Substitutions in a nanobody against a PqqD family protein

The target is a PqqD family protein from Ignavibacteriales, possibly a single domain of it: MAKKEKPVLNYLELTPVYIVDFIDEGGMVTVLEPKFKKEWLKKLLKPVMKHENLKVRLDEIGSATWRLINGERKVQDIVNELVRIFGEKIDPADLRTTKFLTGLMHHDYITFKELTKERKY

The starting nanobody, numbered sequentially along the chain, is: QVQLVESGGGSVQAGGSLRLSCAASGSDFILVFVGWFRQAPGKEREGVAALRANSGSTYYANSVKGRFTVSLDNAKNTVYLQMNSLKPEDTALYYCAAKVVPERNRPNVKLLDYWGQGTQVTVSA

All structures and binding effects here are computed estimates that experiments would have to confirm.

What happens to predicted binding with S55N, in the binder's CDR2, is that it stays put. Ser55 only grazes the target's Asp108 and Tyr121, and asparagine does the same. One small polar residue replaces another without finding a new partner, and the starting design remains the baseline.

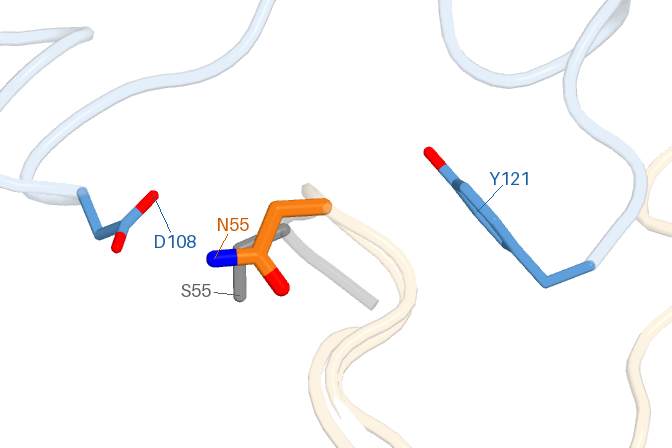
S55N beside the target's Asp108 and Tyr121, with the old side chain in gray, the new one in orange and target residues in blue. Only one of the repeated predictions is pictured each time, with dashes for its possible hydrogen bonds; only those that persist from model to model count as bonds in the text.

Against the target, the candidate with F33I in CDR1 and N105Q in CDR3 is predicted to perform better than the baseline. Phe33 lies against the target's Phe36 and Met49, whereas Ile33 meets Leu44, which the binder's Phe37 gives up. Asn105 only brushes the target's Asn70. Gln105 rests against Val17, Tyr18 and Asn70, hydrogen-bonds to the Tyr18 backbone and pairs backbone to backbone with Asn70. Glutamine's extra methylene plausibly brings its amide within reach, although the two substitutions cannot be credited separately. Both enter the baseline.

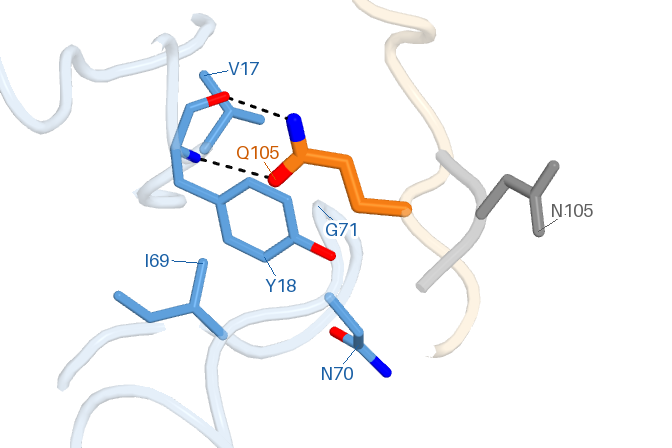
N105Q with the target's Val17, Tyr18 and Asn70.

With G56R in CDR2 and R104A in CDR3, the computed verdict is that binding worsens. Arg104 forms a salt bridge with the target's Glu72, which alanine cannot maintain, and Arg56 finds no lasting partner in return. The binder's Leu51, Ala53 and Asn54 also lose contacts with the target's Tyr121, perhaps because replacing a flexible glycine disturbs their loop. Either change could be responsible, and neither is kept.

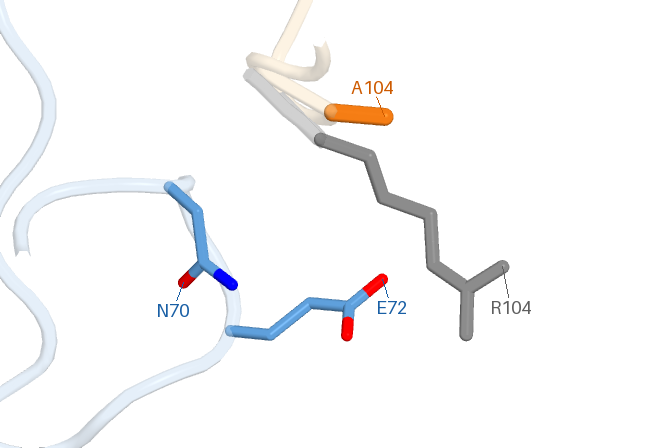
R104A with the target's Asn70 and Glu72.

Carrying V32Y in CDR1 and Y59E in CDR2, the modelled complex appears less stable than the baseline. Tyr32 touches the target's Ile19, as valine already does. Tyr59 lies across the target's Leu41, Lys42 and Leu45, while Glu59 reaches only Trp40, and a carboxylate is probably a poor match for this largely oily surface. The binder's Leu111 also loses its hold on the target's Val20 and Asp21. The baseline stands.

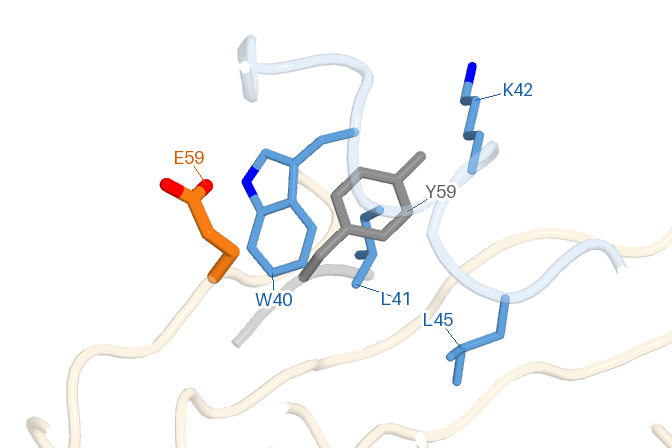
Y59E with the target's Trp40, Leu41, Lys42 and Leu45.

What V101T in CDR3 does to predicted binding is raise it. Val101 makes a nonpolar contact with the target's Ile19. Threonine has nearly the same shape, but a hydroxyl replaces one methyl, and Thr101 hydrogen-bonds to the backbone of the target's Tyr18. Meanwhile the binder's Leu111 takes up Ile19, and its Ile30 gains Thr116. The likely benefit is a new polar anchor while Ile19 stays covered. This single substitution joins the baseline.

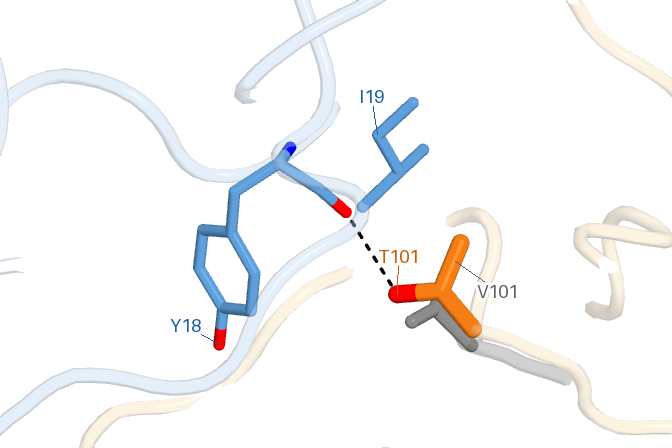
V101T with the target's Tyr18 and Ile19.

The candidate with Q105L in CDR3 is predicted to perform far worse than the baseline. Leucine has no amide to offer the backbone of the target's Tyr18. The close fit against Val17 and Tyr18 and the backbone pairing with Asn70 disappear too, leaving only a glancing contact with Asn70. Nothing else is substituted, so this is direct evidence for Gln105, which stays. Since asparagine also makes little contact here, the site seems to need both length and polarity.

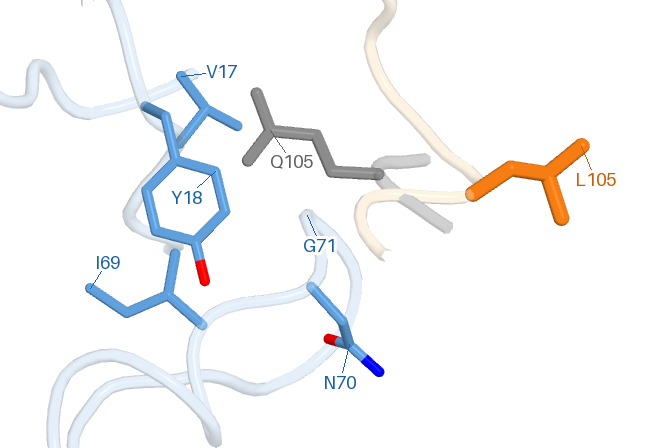
Q105L with the target's Val17, Tyr18 and Asn70.

For V109A and L111S, both in CDR3, the computed verdict is a large loss of binding. Position 109 only skims the target's Tyr18 with either side chain. Leu111 covers the target's Ile19 and Val20, whereas Ser111 leaves them, keeping the backbone hydrogen bond to Asp21 and adding another through its side chain. A hydrogen bond that competes with water probably cannot repay the lost hydrophobic contact, though V109A may contribute. Both are discarded.

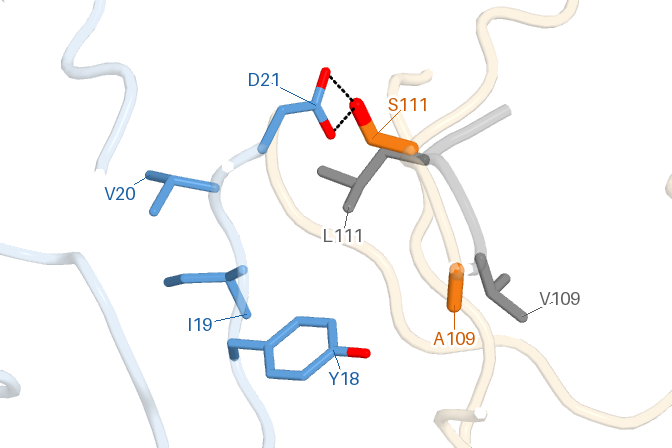
L111S and V109A with the target's Tyr18, Ile19, Val20 and Asp21.

With I33L in CDR1 and N54G in CDR2, the complex is predicted to be less stable than the baseline. Ile33 now sits against the target's Trp40 and Leu44, and leucine shifts to Phe36. Asn54 touches the target's Ile19 and hydrogen-bonds to Asp108, Thr111 and Arg119, while glycine manages only backbone bonds to Arg119 and Tyr121. The binder's Ser55 picks up Asp108, but this apparently does not offset the losses. The baseline is unchanged.

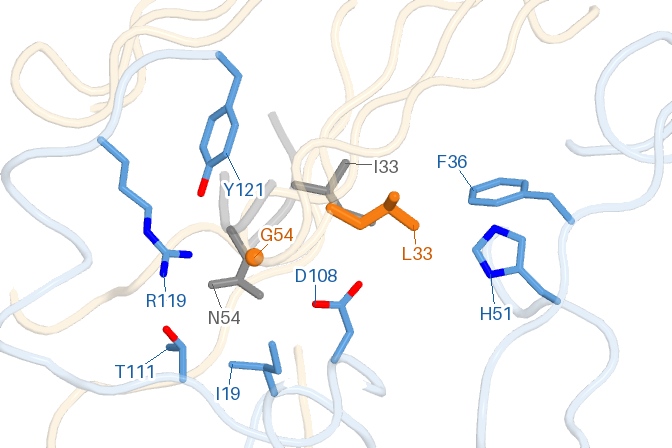
N54G and I33L with the target's Ile19, Phe36, Asp108, Thr111, Arg119 and Tyr121.

When S57T in CDR2 is combined with T101V in CDR3, predicted binding goes down. Neither serine nor threonine at 57 has a persistent contact with the target. Restoring Val101 trades the bond to the target's Tyr18 backbone for contact with Ile19, and the binder's Ile30 and Leu111 lose what they gained with threonine. This mirrors V101T and points to position 101 as the likely cause. Ser57 and Thr101 stay.

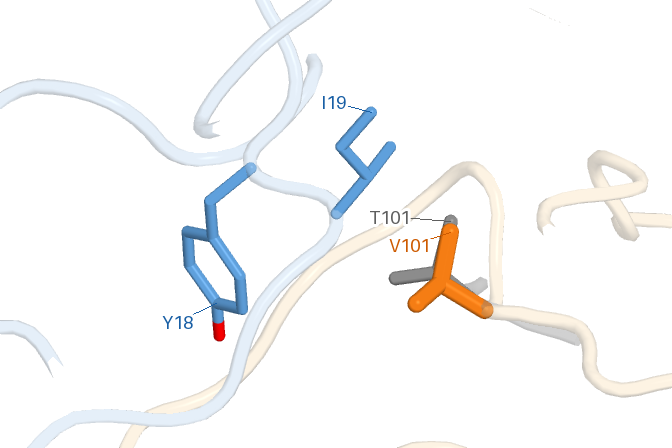
T101V with the target's Tyr18 and Ile19.

Against the target, the candidate with I30V in CDR1 and T101Y in CDR3 is expected to perform far worse than the baseline. Ile30 fits against the target's Val17 and Thr116, which the shorter valine hardly reaches. Tyr101 spreads over the target's Tyr18, Ile19 and Val20 and hydrogen-bonds to Val20 and Asp21. However, the bond to the Tyr18 backbone is gone, and the binder's Leu111 loses Ile19 and Val20. The ring may simply displace a useful neighbor, so a well-connected residue need not mean a better interface. Neither substitution is retained.

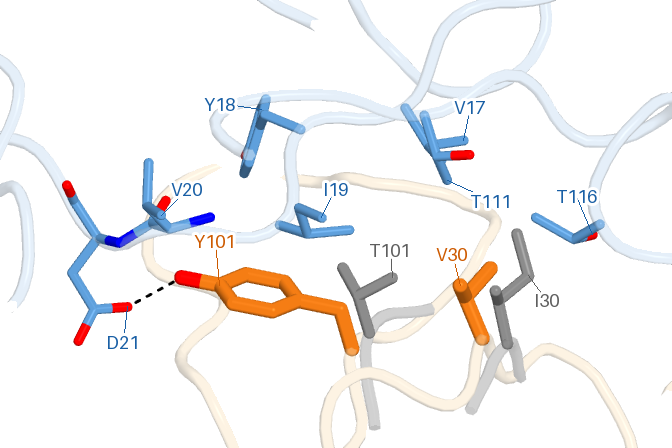
T101Y and I30V with the target's Val17, Tyr18, Ile19, Val20, Asp21 and Thr116.

The computed verdict on Y59G in CDR2 is that binding holds steady. In the current baseline Tyr59 only grazes the target's Leu41, so removing the ring sacrifices little, and glycine remains loosely near Trp40 and Leu41. The ring appears dispensable in this setting, which cautions against blaming the earlier V32Y and Y59E result on its loss alone. With no gain, the baseline keeps Tyr59.

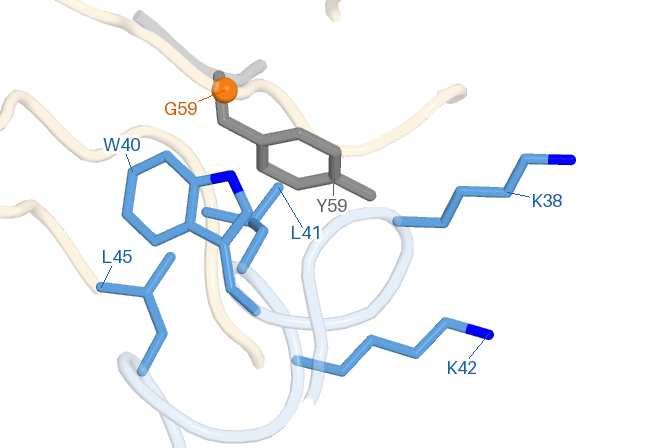
Y59G with the target's Trp40, Leu41 and Leu45.

Carrying N54P in CDR2 and L111S in CDR3, the modelled complex appears far less stable than the baseline. Pro54 still touches the target's Ile19 and makes backbone bonds to Arg119 and Tyr121, but it has no amide side chain for Asp108 and Thr111. Ser111 again trades the target's Ile19 and Val20 for a bond to Asp21, and the binder's Thr101 loses its bond to Tyr18. Both loops give up contacts, so the cost cannot be assigned to one. Both substitutions are dropped.

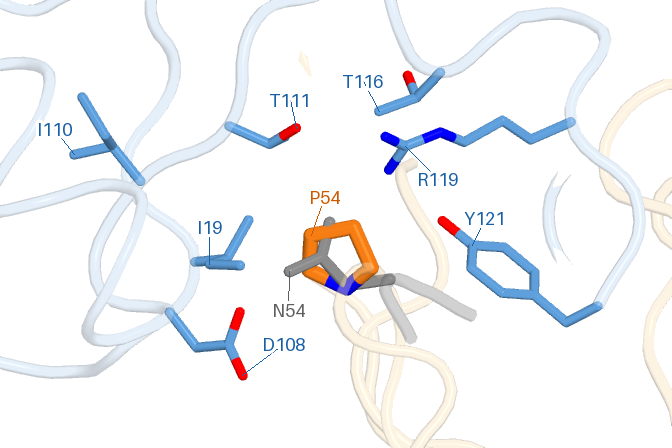
N54P with the target's Ile19, Asp108, Thr111, Arg119 and Tyr121.

What happens to predicted binding with R52N and A53L, neighbors in CDR2, is that it goes up. Asn52 gives up arginine's salt bridge with the target's Asp108. Leu53 keeps alanine's backbone bond to the target's Tyr121 and adds contact with Arg119, whose long aliphatic stem can suit a nonpolar partner. The binder's Leu31 and Leu72 also engage Arg119, and its Asn74 bonds to the backbone of Lys117. A closer fit around the target's C-terminal stretch plausibly outweighs the lost salt bridge. The pair enters the baseline together.

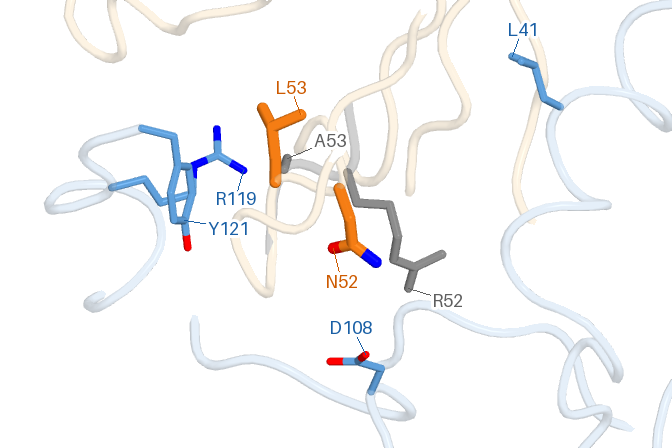
R52N and A53L with the target's Asp108, Arg119 and Tyr121.

The candidate with A50L in CDR2 and T101I in CDR3 is predicted to perform worse than the baseline. Ala50 meets the target's Leu41, while the larger leucine meets Trp40, which the binder's Ile33 loses. Ile101 lies against the target's Tyr18 and Ile19 but has no hydroxyl for the Tyr18 backbone. That fits the pattern seen with valine and tyrosine, although A50L may share the cost. Neither is carried forward.

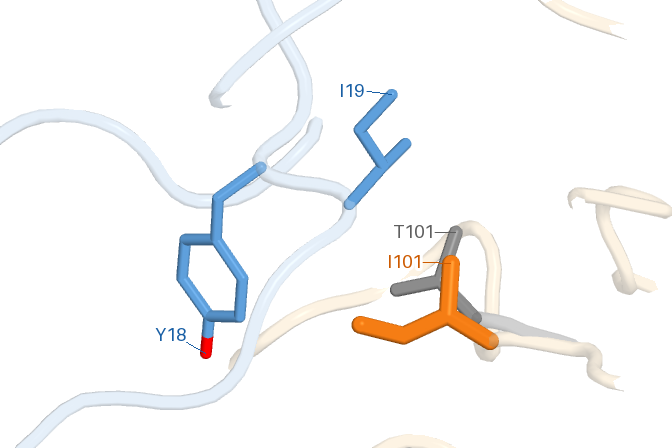
T101I with the target's Tyr18 and Ile19.

With S55L in CDR2 and K110Y in CDR3, the computed verdict is weaker binding. Position 110 stays at the fringe of the target's Asp21. Leu55 presses against the target's Asp108, putting a nonpolar group beside a charge that prefers polar partners. The binder's Asn52 gains a bond to Asp108, but Asn54 loses its backbone bond to Tyr121 and Asn74 its bond to Arg119. This rearrangement may explain the decline, and the baseline stands.

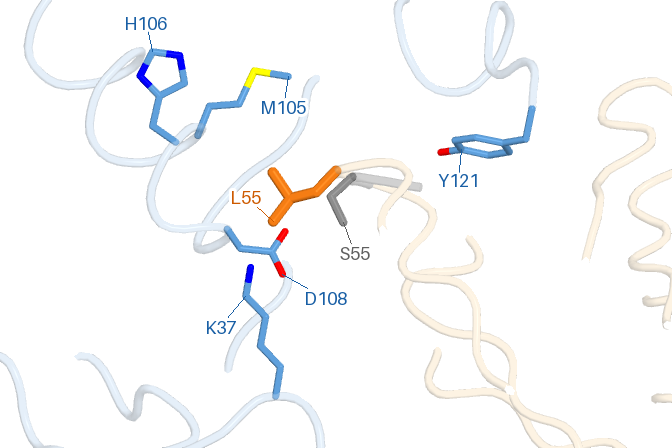
S55L with the target's Met105, His106, Asp108 and Tyr121.

Carrying L31F in CDR1 and R106V in CDR3, the modelled complex appears less stable than the baseline. Position 106 bonds to the target's Tyr18 through its backbone, which valine preserves. Phe31 loses leucine's backbone bond to the target's Arg119, and the binder's Leu53 and Leu72 no longer rest against that arginine. Hydrogen bonds around it are reshuffled as well. The bulkier ring may unsettle this cluster, and the pair is not kept.

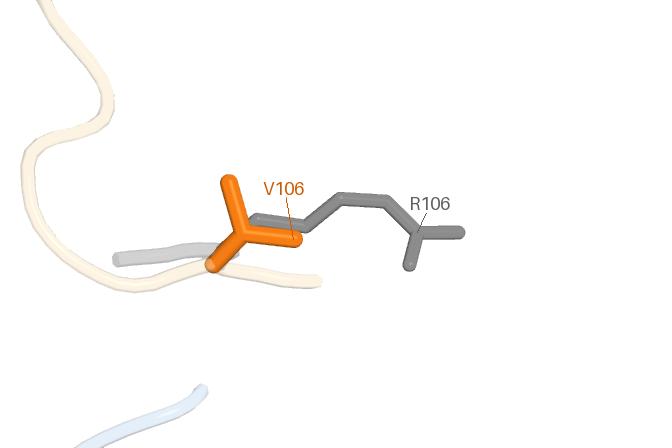
The R106V substitution, with no target residue close enough to be drawn.

With V32L in CDR1 and D113G in CDR3, predicted binding stays put. Leu32 touches the target's Ile19 just as valine does, and position 113 remains only loosely near the target's Leu44. Nearby gains and losses around the target's Trp40 and Leu44 may roughly cancel. The baseline is retained.

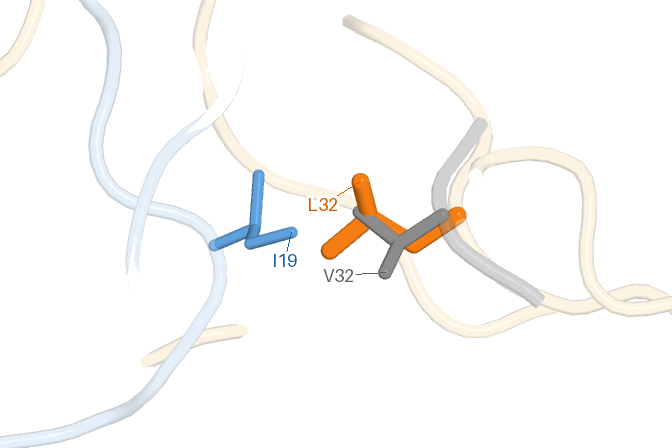
V32L with the target's Ile19.

The best design overall carries F33I, R52N, A53L, V101T and N105Q. It is predicted to bind far better than the start, with a confidently modelled interface: QVQLVESGGGSVQAGGSLRLSCAASGSDFILVIVGWFRQAPGKEREGVAALNLNSGSTYYANSVKGRFTVSLDNAKNTVYLQMNSLKPEDTALYYCAAKVTPERQRPNVKLLDYWGQGTQVTVSA

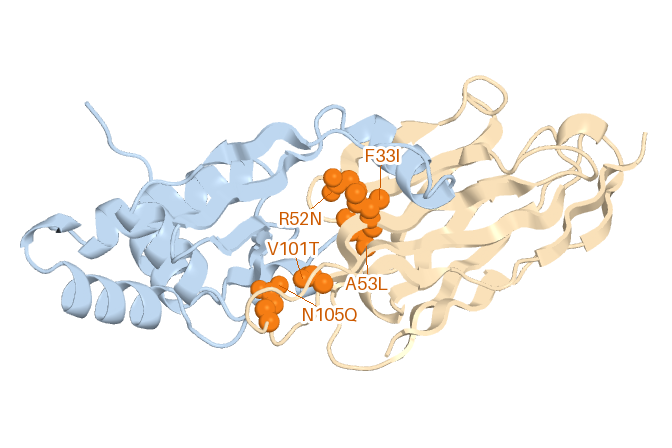
The whole final complex, with the target in pale blue, the binder in pale orange and side chains that differ from the start as orange spheres.

The predictions favor a binder that combines well-placed hydrogen bonds with hydrophobic cover along the target's Val17 to Asp21. The clearest evidence is for binder Gln105 and Thr101, a long amide and a small hydroxyl that both reach the Tyr18 backbone. Paired substitutions also support Leu111 over Ile19 and Val20, Ile30 against Val17 and Thr116, and Arg104 near Glu72.

Around the target's Asp108, Thr111, Arg119 and Tyr121, the models favor the binder's polar Asn54, with Asn52 and Leu53 adopted as a pair and Leu31, Leu72 and Asn74 gathered around Arg119. The target's Trp40, Leu41, Leu44 and Leu45 are met by nonpolar binder residues, including Ile33, Phe37, Ala50 and Trp115.

The predictions argue against nonpolar or bulky residues at binder position 101, leucine at 105, serine at 111 and removing the amide at 54. More tentatively, they discourage added bulk at 31, 50 and 56, and a nonpolar residue at 55. Asn55, Gly59 and the Leu32 and Gly113 pair are tolerated without any predicted benefit.